Reading a nanobody interface with a bacterial response regulator domain

The starting design is a nanobody that lays its CDR2 against a helix of a bacterial response regulatory domain-containing protein and runs its CDR3 along a neighboring stretch of strand and loop. All structures here are models, so every effect on binding is a prediction, not a measurement.

Target: MSDTSSIRILTVDDHKMFREGLAMVLATQPDMDLVAQATNGREAIQQFRQHRPDITLMDLQMPEMNGLQAMVAIRKEFPDAKIIILTTYESDVGDALKLGARAYLLKTQLDKELLGTIRAVQAGPGS

Starting nanobody: QVQLVESGGGLVQAGGSLRLSCAASGYTDGISYVGWFRQAPGKEREGVAAMDMNIPLTLYADSVKGRFTISRDKGKNTVYLQMDSLKPEDTATYYCAAIVKYPDGSFERQWGQGTQVTVSS

The predicted pose of the binder on its target:
Amino acid sequence: MSDTSSIRILTVDDHKMFREGLAMVLATQPDMDLVAQATNGREAIQQFRQHRPDITLMDLQMPEMNGLQAMVAIRKEFPDAKIIILTTYESDVGDALKLGARAYLLKTQLDKELLGTIRAVQAGPGS
Amino acid sequence: QVQLVESGGGLVQAGGSLRLSCAASGYTDGISYVGWFRQAPGKEREGVAAMDMNIPLTLYADSVKGRFTISRDKGKNTVYLQMDSLKPEDTATYYCAAIVKYPDGSFERQWGQGTQVTVSS
């Protein structure tokens, strides 16, 4: 059994294959536990309330309630929520950071940047 | 309420092969992913290989690609790690773990007890 605390992670994305890919990456990390998945913004809020994850990976582009709307709703209820925005387009980054995202990642950078970003956000501000 | 039992570890010469088994019992219908991990003395536990139990998706650590193969039986109750071309740096305790999805949508990881693999030169 692992003796160290695991980082409890909620993933939010409306694309099944992307969610499965994230789950597989997390499954190879002994210090990270996927605790729930959500497929839209309303479900993300519900799953956050239920599981109180350490880190939420939030896709930006989702139909109806997008990731920014979901993040704002979560942070209104849970001001300390640590949310990493995942996006295809860099043009949305300014809004995400202004509204309180702890980090953003382009989906093209996940293979190199995801795990380090999760660990950095969990550890808190270094600067 | 998933139980995992590893077997197949032992002592083997460099260049040799071993096949590890991870037998699952209990609530096996919820098992969504299975992974193999290893931990050498004084080192952090690291992922070695993982398999999605519902679609044909696998993932390997760079250090074992081409040498190790994760697979399962038809019943999905046993997952294997075939380890070929073993090197002394593969010496470690090997663990399997299952990520189990429950009806309320939550996931939990369940670990096996571990089995020792020792590769001598």
């Amino acid at each position: 059994m692992s003796d160290t605390s695991s980082i409890r992670i909620l993933t939010v994305d409306d694309h099944k294959m992307f969610r499965e890919g994230l789950a597989m990456v997390l499954a190879t990390q002994p210090d990270m536990d996927l605790v729930a998945q959500a497929t839209n913004g309303r479900e993300a809020i519900q799953q956050f309330r239920q599981h109180r994850p350490d880190i939420t990976l939030m896709d930006l582009q989702m139909p109806e309630m997008n990731g920014l709307q979901a993040m704002v709703a979560i942070r209104k209820e849970f001001p300390d929520a640590k949310i990493i925005i995942l996006t295809t387009y860099e043009s949305d980054v300014g809004d995400a950071l202004k509204l309180g995202a702890r980090a953003y990642l382009l989906k093209t950078q996940l293979d190199k940047e995801l795990l380090g970003t999760i660990r950095a956000v969990q550890a808190g501000p270094g600067s | 309420q998933v139980q995992l039992v590893e077997s197949g570890g032992g002592l083997v010469q460099a260049g040799g092969s071993l096949r590890l088994s991870c037998a699952a019992s209990g609530y096996t219908d919820g098992i969504s992913y299975v992974g193999w991990f290893r931990q050498a003395p004084g080192k952090e536990r690291e992922g070695v290989a993982a398999m999605d139990m519902n679609i044909p998706l696998t993932l390997y650590a760079d250090s074992v690609k081409g040498r190790f193969t994760i697979s399962r039986d038809k019943g999905k109750n046993t997952v294997y790690l075939q380890m070929d071309s073993l090197k002394p740096e593969d010496t470690a305790t090997y663990y399997c773990a299952a990520i189990v999805k429950y009806p309320d949508g939550s996931f939990e990881r369940q670990w096996g007890q571990g089995t020792q693999v020792t590769v001598s030169s």

Numbering runs sequentially along each chain, not by an antibody scheme. The nanobody's Tyr33 hydrogen-bonds to target Glu20, its Ala50, Leu57 and Leu59 gather around target Met24, and its Phe107 and Arg109 meet the target between Gln29 and Gln37. Each step edits the template, meaning the best nanobody so far, and is compared with it.

What does Tyr33His/Asp52Tyr do in CDR1 and CDR2? It gives a much poorer predicted binder, with no reliable placement. Tyr33 bonds to target Glu20 while covering Ala23 and Met24, and the shorter histidine may not manage both. Removing Asp52's negative charge near Glu20 does not rescue the pair.

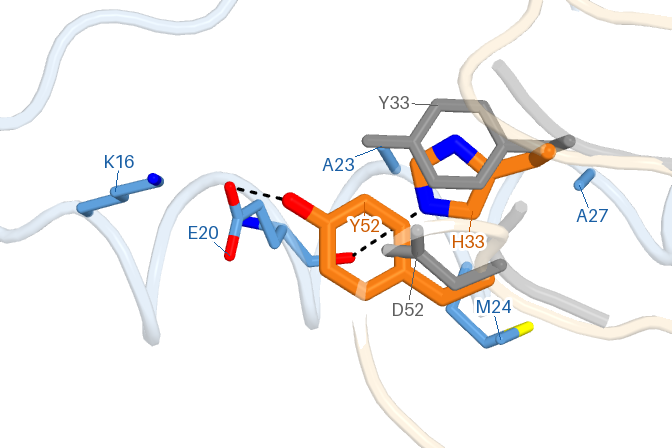
Tyr33His/Asp52Tyr near target Glu20, Ala23 and Met24, with old side chains gray, new ones orange and target residues blue. In every panel, a dashed line is a polar contact in that particular model; the text follows the consensus of the predictions, so the two can differ.

How does Ile99Ser/Phe107Leu fare in CDR3? The modelled interaction is essentially unchanged, and the template stays. Ser99 gives up isoleucine's contact with target Ala27, but Leu107 covers Leu34 through Gln37 as phenylalanine does and keeps the backbone bond to Val35. An aromatic ring seems optional there.

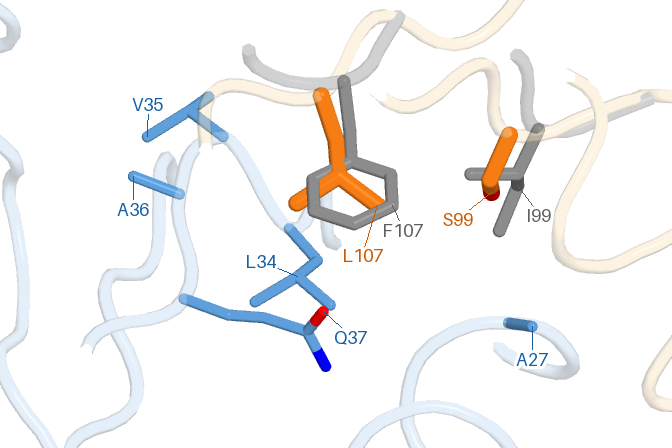
Ile99Ser/Phe107Leu with target Ala27 and Leu34 through Gln37.

What about Tyr33Ser/Ala50Thr? The modelled interaction gets far weaker, leaving no trustworthy pose. Serine lacks the ring that lies on target Ala23 and Met24, while threonine adds a branch where Ala50 already meets Met24. Either could be responsible.

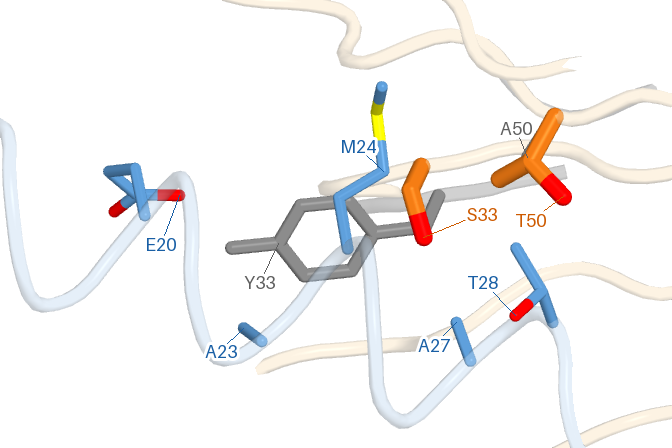
Tyr33Ser/Ala50Thr beside target Glu20, Ala23 and Met24.

Where does Thr58Ser/Phe107Asn lead? To a poorer predicted binder. Position 58 only grazes target Met24 either way. Asn107 keeps the Val35 backbone bond and adds one to Leu34, but no longer covers Ala36 and Gln37, and the nanobody's Tyr33 loses its bond to target Glu20. Nonpolar coverage probably matters more here than extra hydrogen bonding.

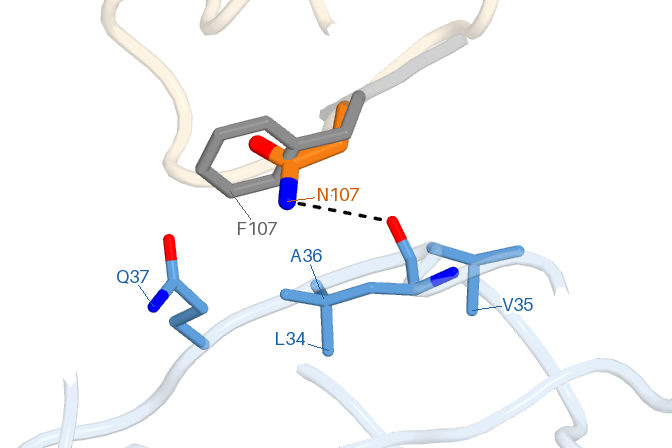
Phe107Asn against target Leu34 through Gln37.

How does CDR2 take Asp52Ile/Leu59Tyr? The modelled interaction gets weaker, and the pose becomes uncertain. The pair removes the charge near target Glu20 and replaces a leucine resting on Met24, Val25 and Thr28. Without a dependable pose, the contacts cannot explain the loss.

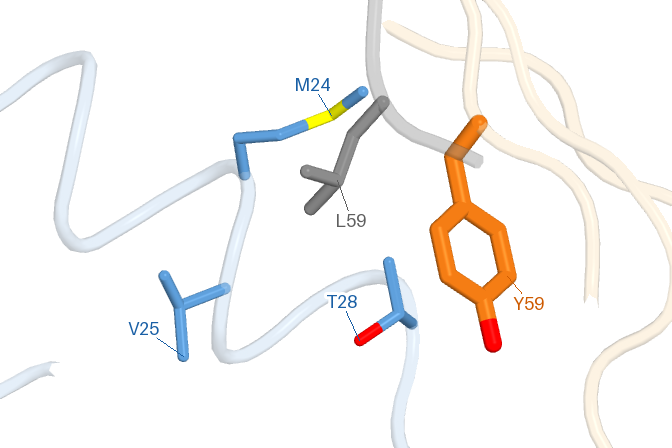
Leu59Tyr near target Met24, Val25 and Thr28.

What follows from Gly105Glu/Arg109Tyr in CDR3? This is a much poorer predicted binder that finds no convincing position. Arg109 forms a salt bridge with target Asp33 and bonds to the backbone of Gln29 and Met32, a combination neutral tyrosine cannot reproduce. Replacing flexible Gly105 may also disturb the loop.

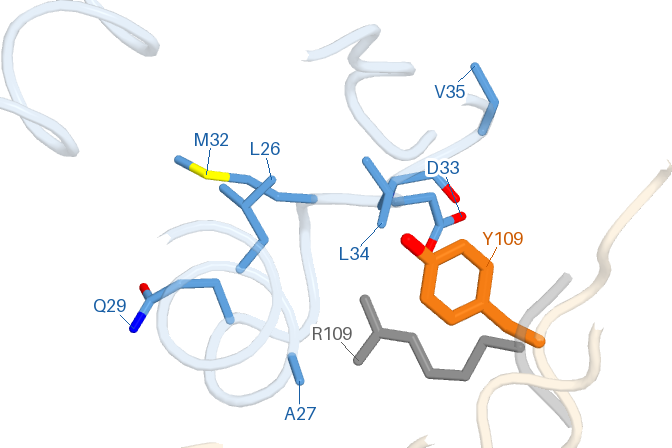
Arg109Tyr, laid onto the earlier design's pose, near target Gln29, Met32 and Asp33.

And Thr58Lys/Ser106Asn? The modelled interaction weakens sharply, with no dependable placement. Thr58 only brushes target Met24, and Ser106 only brushes Val35 and His51. The larger replacements might crowd the interface, but these faint contacts leave the cause open.

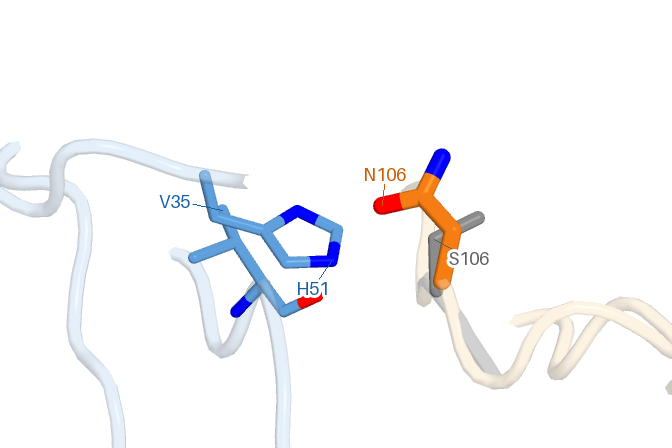
Ser106Asn beside target Val35 and His51.

What happens with Asp104Tyr/Glu108Ile in CDR3? It is a better predicted binder and becomes the template. Asp104 hardly reaches target Gln50, whereas Tyr104 makes a backbone hydrogen bond with it, and the nanobody's Ser106 now bonds to target His51. Position 108 has no lasting contact before or after. Shedding negative charge may help against this acidic target, or the loop may simply sit better.

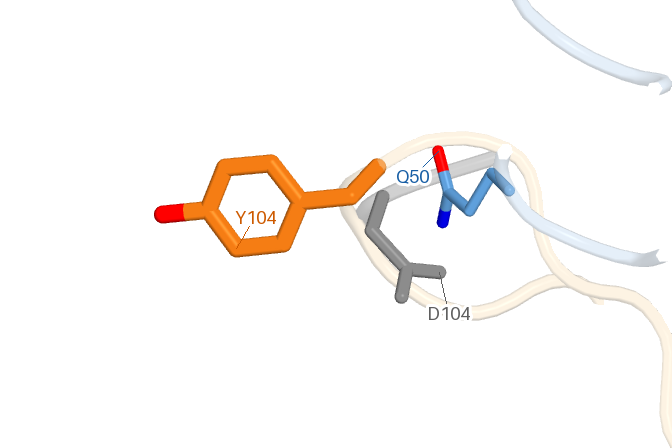
Asp104Tyr next to target Gln50.

How does this template respond to Tyr33Gln/Arg109Phe? The modelled interaction gets much weaker, and no reliable pose emerges. Glutamine could still bond to target Glu20 but offers no ring for Ala23 and Met24. Phenylalanine has neither a charge for Asp33 nor side-chain donors for the nearby backbone.

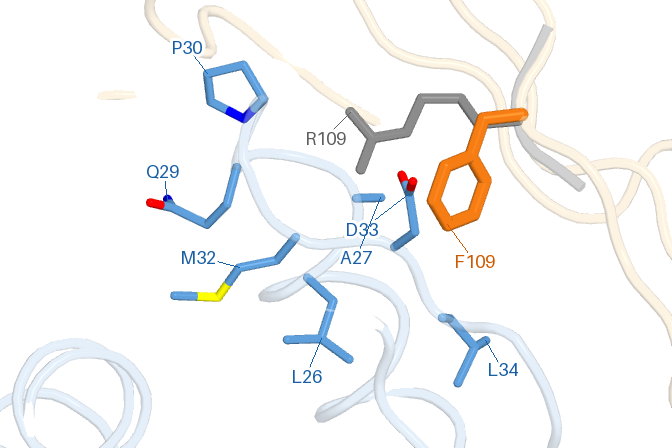
Arg109Phe, laid onto the earlier design's pose, near target Gln29, Met32 and Asp33.

What comes of Tyr33Lys/Ala50Asn? A far poorer predicted binder, whose placement is unresolved. Lysine might pair with target Glu20, but it lacks tyrosine's flat surface, and asparagine brings a polar group against nonpolar Met24. Complementary charge alone does not appear to be enough.

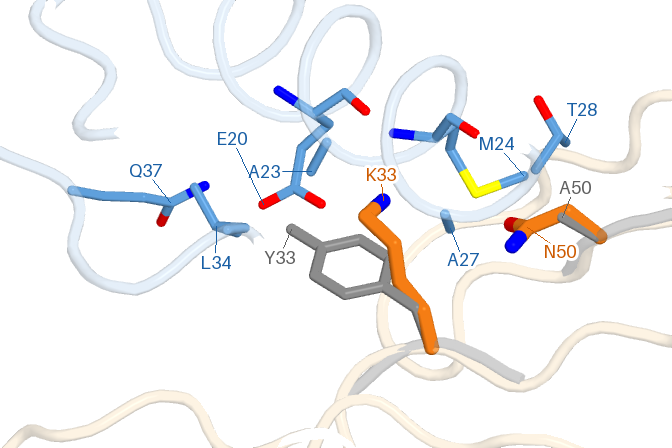
Tyr33Lys/Ala50Asn, laid onto the earlier design's pose, near target Glu20, Ala23 and Met24.

What is the effect of Asp52Ser/Leu59Trp? The modelled interaction gets stronger, and both edits join the template. Ser52 lightly touches target Glu20 and Met24 without aspartate's like charge. Trp59 rests on Thr28, giving up leucine's contacts with Met24 and Val25. Charge relief is a plausible reason, though the earlier variants with tyrosine or isoleucine at 52 lost ground, so small size or the accompanying edit may matter too.

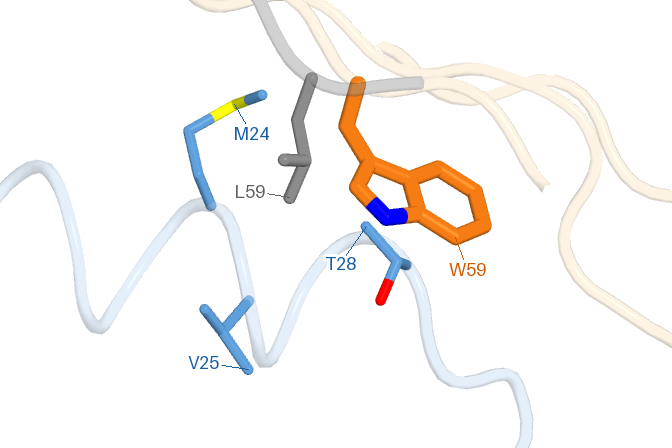
Leu59Trp with target Met24, Val25 and Thr28.

How does Ile99Thr/Asp104Ser, which on this template means Ile99Thr/Tyr104Ser, perform? It is a better predicted binder and is carried forward. Thr99 only skims target Ala27, and Ser104 loses the backbone bond that Tyr104 by now makes with Gln47. Elsewhere, the nanobody's Tyr33 gains contact with target Ala27, and its Arg109 trades a backbone bond to Pro30 for one to Leu26. The smaller residues may let their neighbors settle, and tyrosine is evidently dispensable at 104.

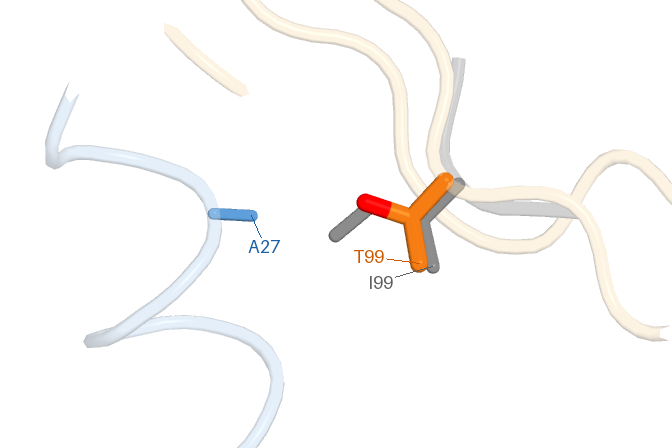
Ile99Thr beside target Ala27.

What does Ile55Val/Arg109Lys change? Predicted binding stays about level, so the template stands. Val55 keeps contact with target Glu20 but not Met17. Lys109 loses the Leu26 bond yet preserves the Asp33 salt bridge and the bonds to Gln29 and Met32, suggesting that a long, positive side chain is what counts.

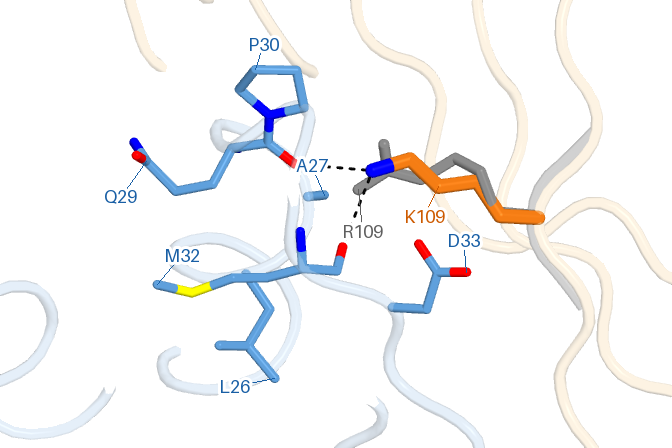
Arg109Lys among target Leu26, Gln29, Met32 and Asp33.

What about Gly105Leu/Arg109Gly? The modelled interaction gets far weaker, without a credible pose. Glycine removes the entire side chain that reaches target Asp33 and the adjoining backbone. Leucine also adds bulk where Gly105 just grazes Val35 and Ala36.

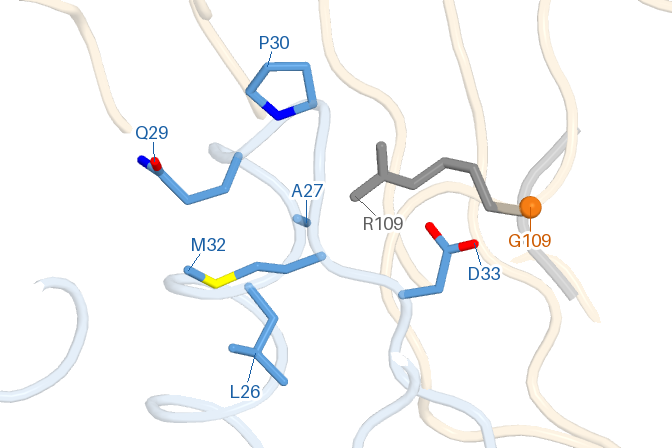
Arg109Gly, laid onto the earlier design's pose, near target Leu26, Gln29, Met32 and Asp33.

How does Leu57Gly/Arg109Tyr turn out? It makes a much poorer predicted binder that cannot be placed with confidence. Glycine strips away Leu57's nonpolar contact with target Met24, and tyrosine again removes the charge facing Asp33, so both ends of the interface probably suffer.

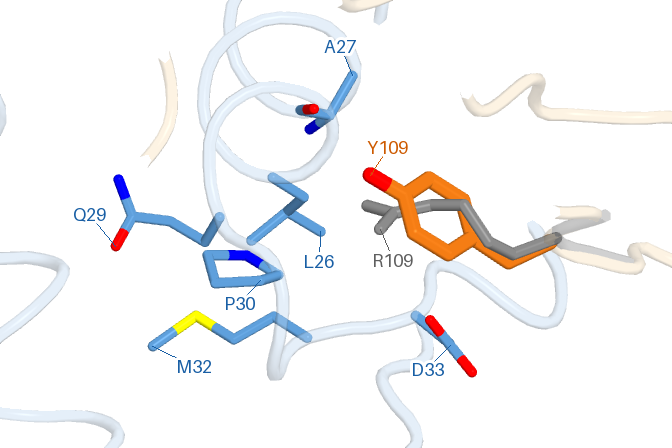
Arg109Tyr, laid onto the earlier design's pose, near target Leu26, Gln29, Met32 and Asp33.

What results from Ala50Leu/Arg109Lys? The modelled interaction gets weaker. Lys109 makes the same contacts as in its earlier, neutral pairing, which casts suspicion on Leu50. Leucine reaches beyond target Met24 to Ala27 and Thr28, but the nanobody's Ile55 loses target Met17 and Glu20. The added bulk may lever CDR2 away from the helix.

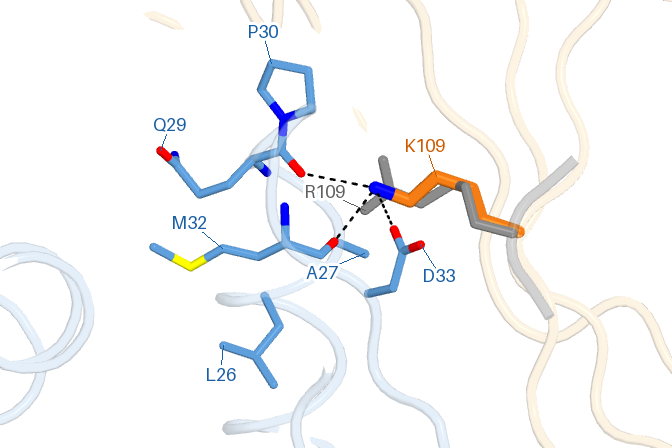
Arg109Lys with target Leu26, Gln29, Met32 and Asp33.

How does Asn54Tyr/Arg109His fare? It is a far poorer predicted binder, with no settled pose. In the template, Asn54 in CDR2 hydrogen-bonds to target Glu20, and tyrosine may be too large to do so. Histidine, shorter than arginine and mostly neutral, is unlikely to sustain the Asp33 salt bridge.

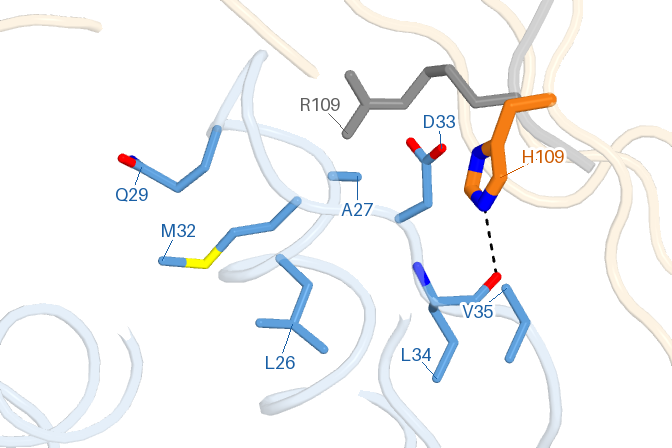
Arg109His, laid onto the earlier design's pose, near target Leu26, Gln29, Met32 and Asp33.

The best design overall carries Asp52Ser/Leu59Trp/Ile99Thr/Asp104Ser/Glu108Ile. It is a much better predicted binder than the start, with a confidently modelled interface.

Final nanobody: QVQLVESGGGLVQAGGSLRLSCAASGYTDGISYVGWFRQAPGKEREGVAAMSMNIPLTWYADSVKGRFTISRDKGKNTVYLQMDSLKPEDTATYYCAATVKYPSGSFIRQWGQGTQVTVSS

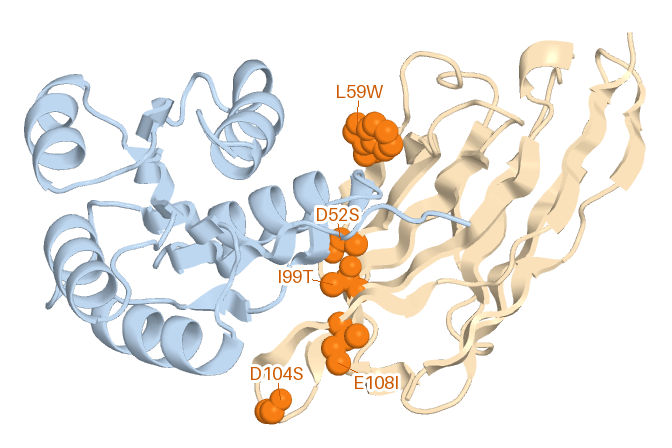
The whole final complex, with the target pale blue, the nanobody pale orange and side chains that differ from the start as orange spheres.

Against the target's helix, the predictions favor tyrosine at nanobody position 33, bonding to Glu20 and covering Ala23, Met24 and Ala27, with Asn54 also bonding to Glu20. They favor small residues at 50 and 52, and nonpolar cover from Ile55, Leu57 and Trp59 along target Met17 to Thr28. The framework's Phe37, Arg45 and Trp111 surround target Pro30.

In CDR3, the predictions favor a hydrophobic residue at 107, phenylalanine or leucine, over target Leu34 to Gln37, and Ser106 beside target His51. Position 109 wants a long positive side chain, preferably left as arginine, for target Asp33 and the nearby backbone. Since all edits came in pairs, individual roles remain inferences, but the pattern argues against acids at 52, 104 and 108, bulk at 50 or 105, a polar residue at 107, and losing either Tyr33 or the positive charge at 109.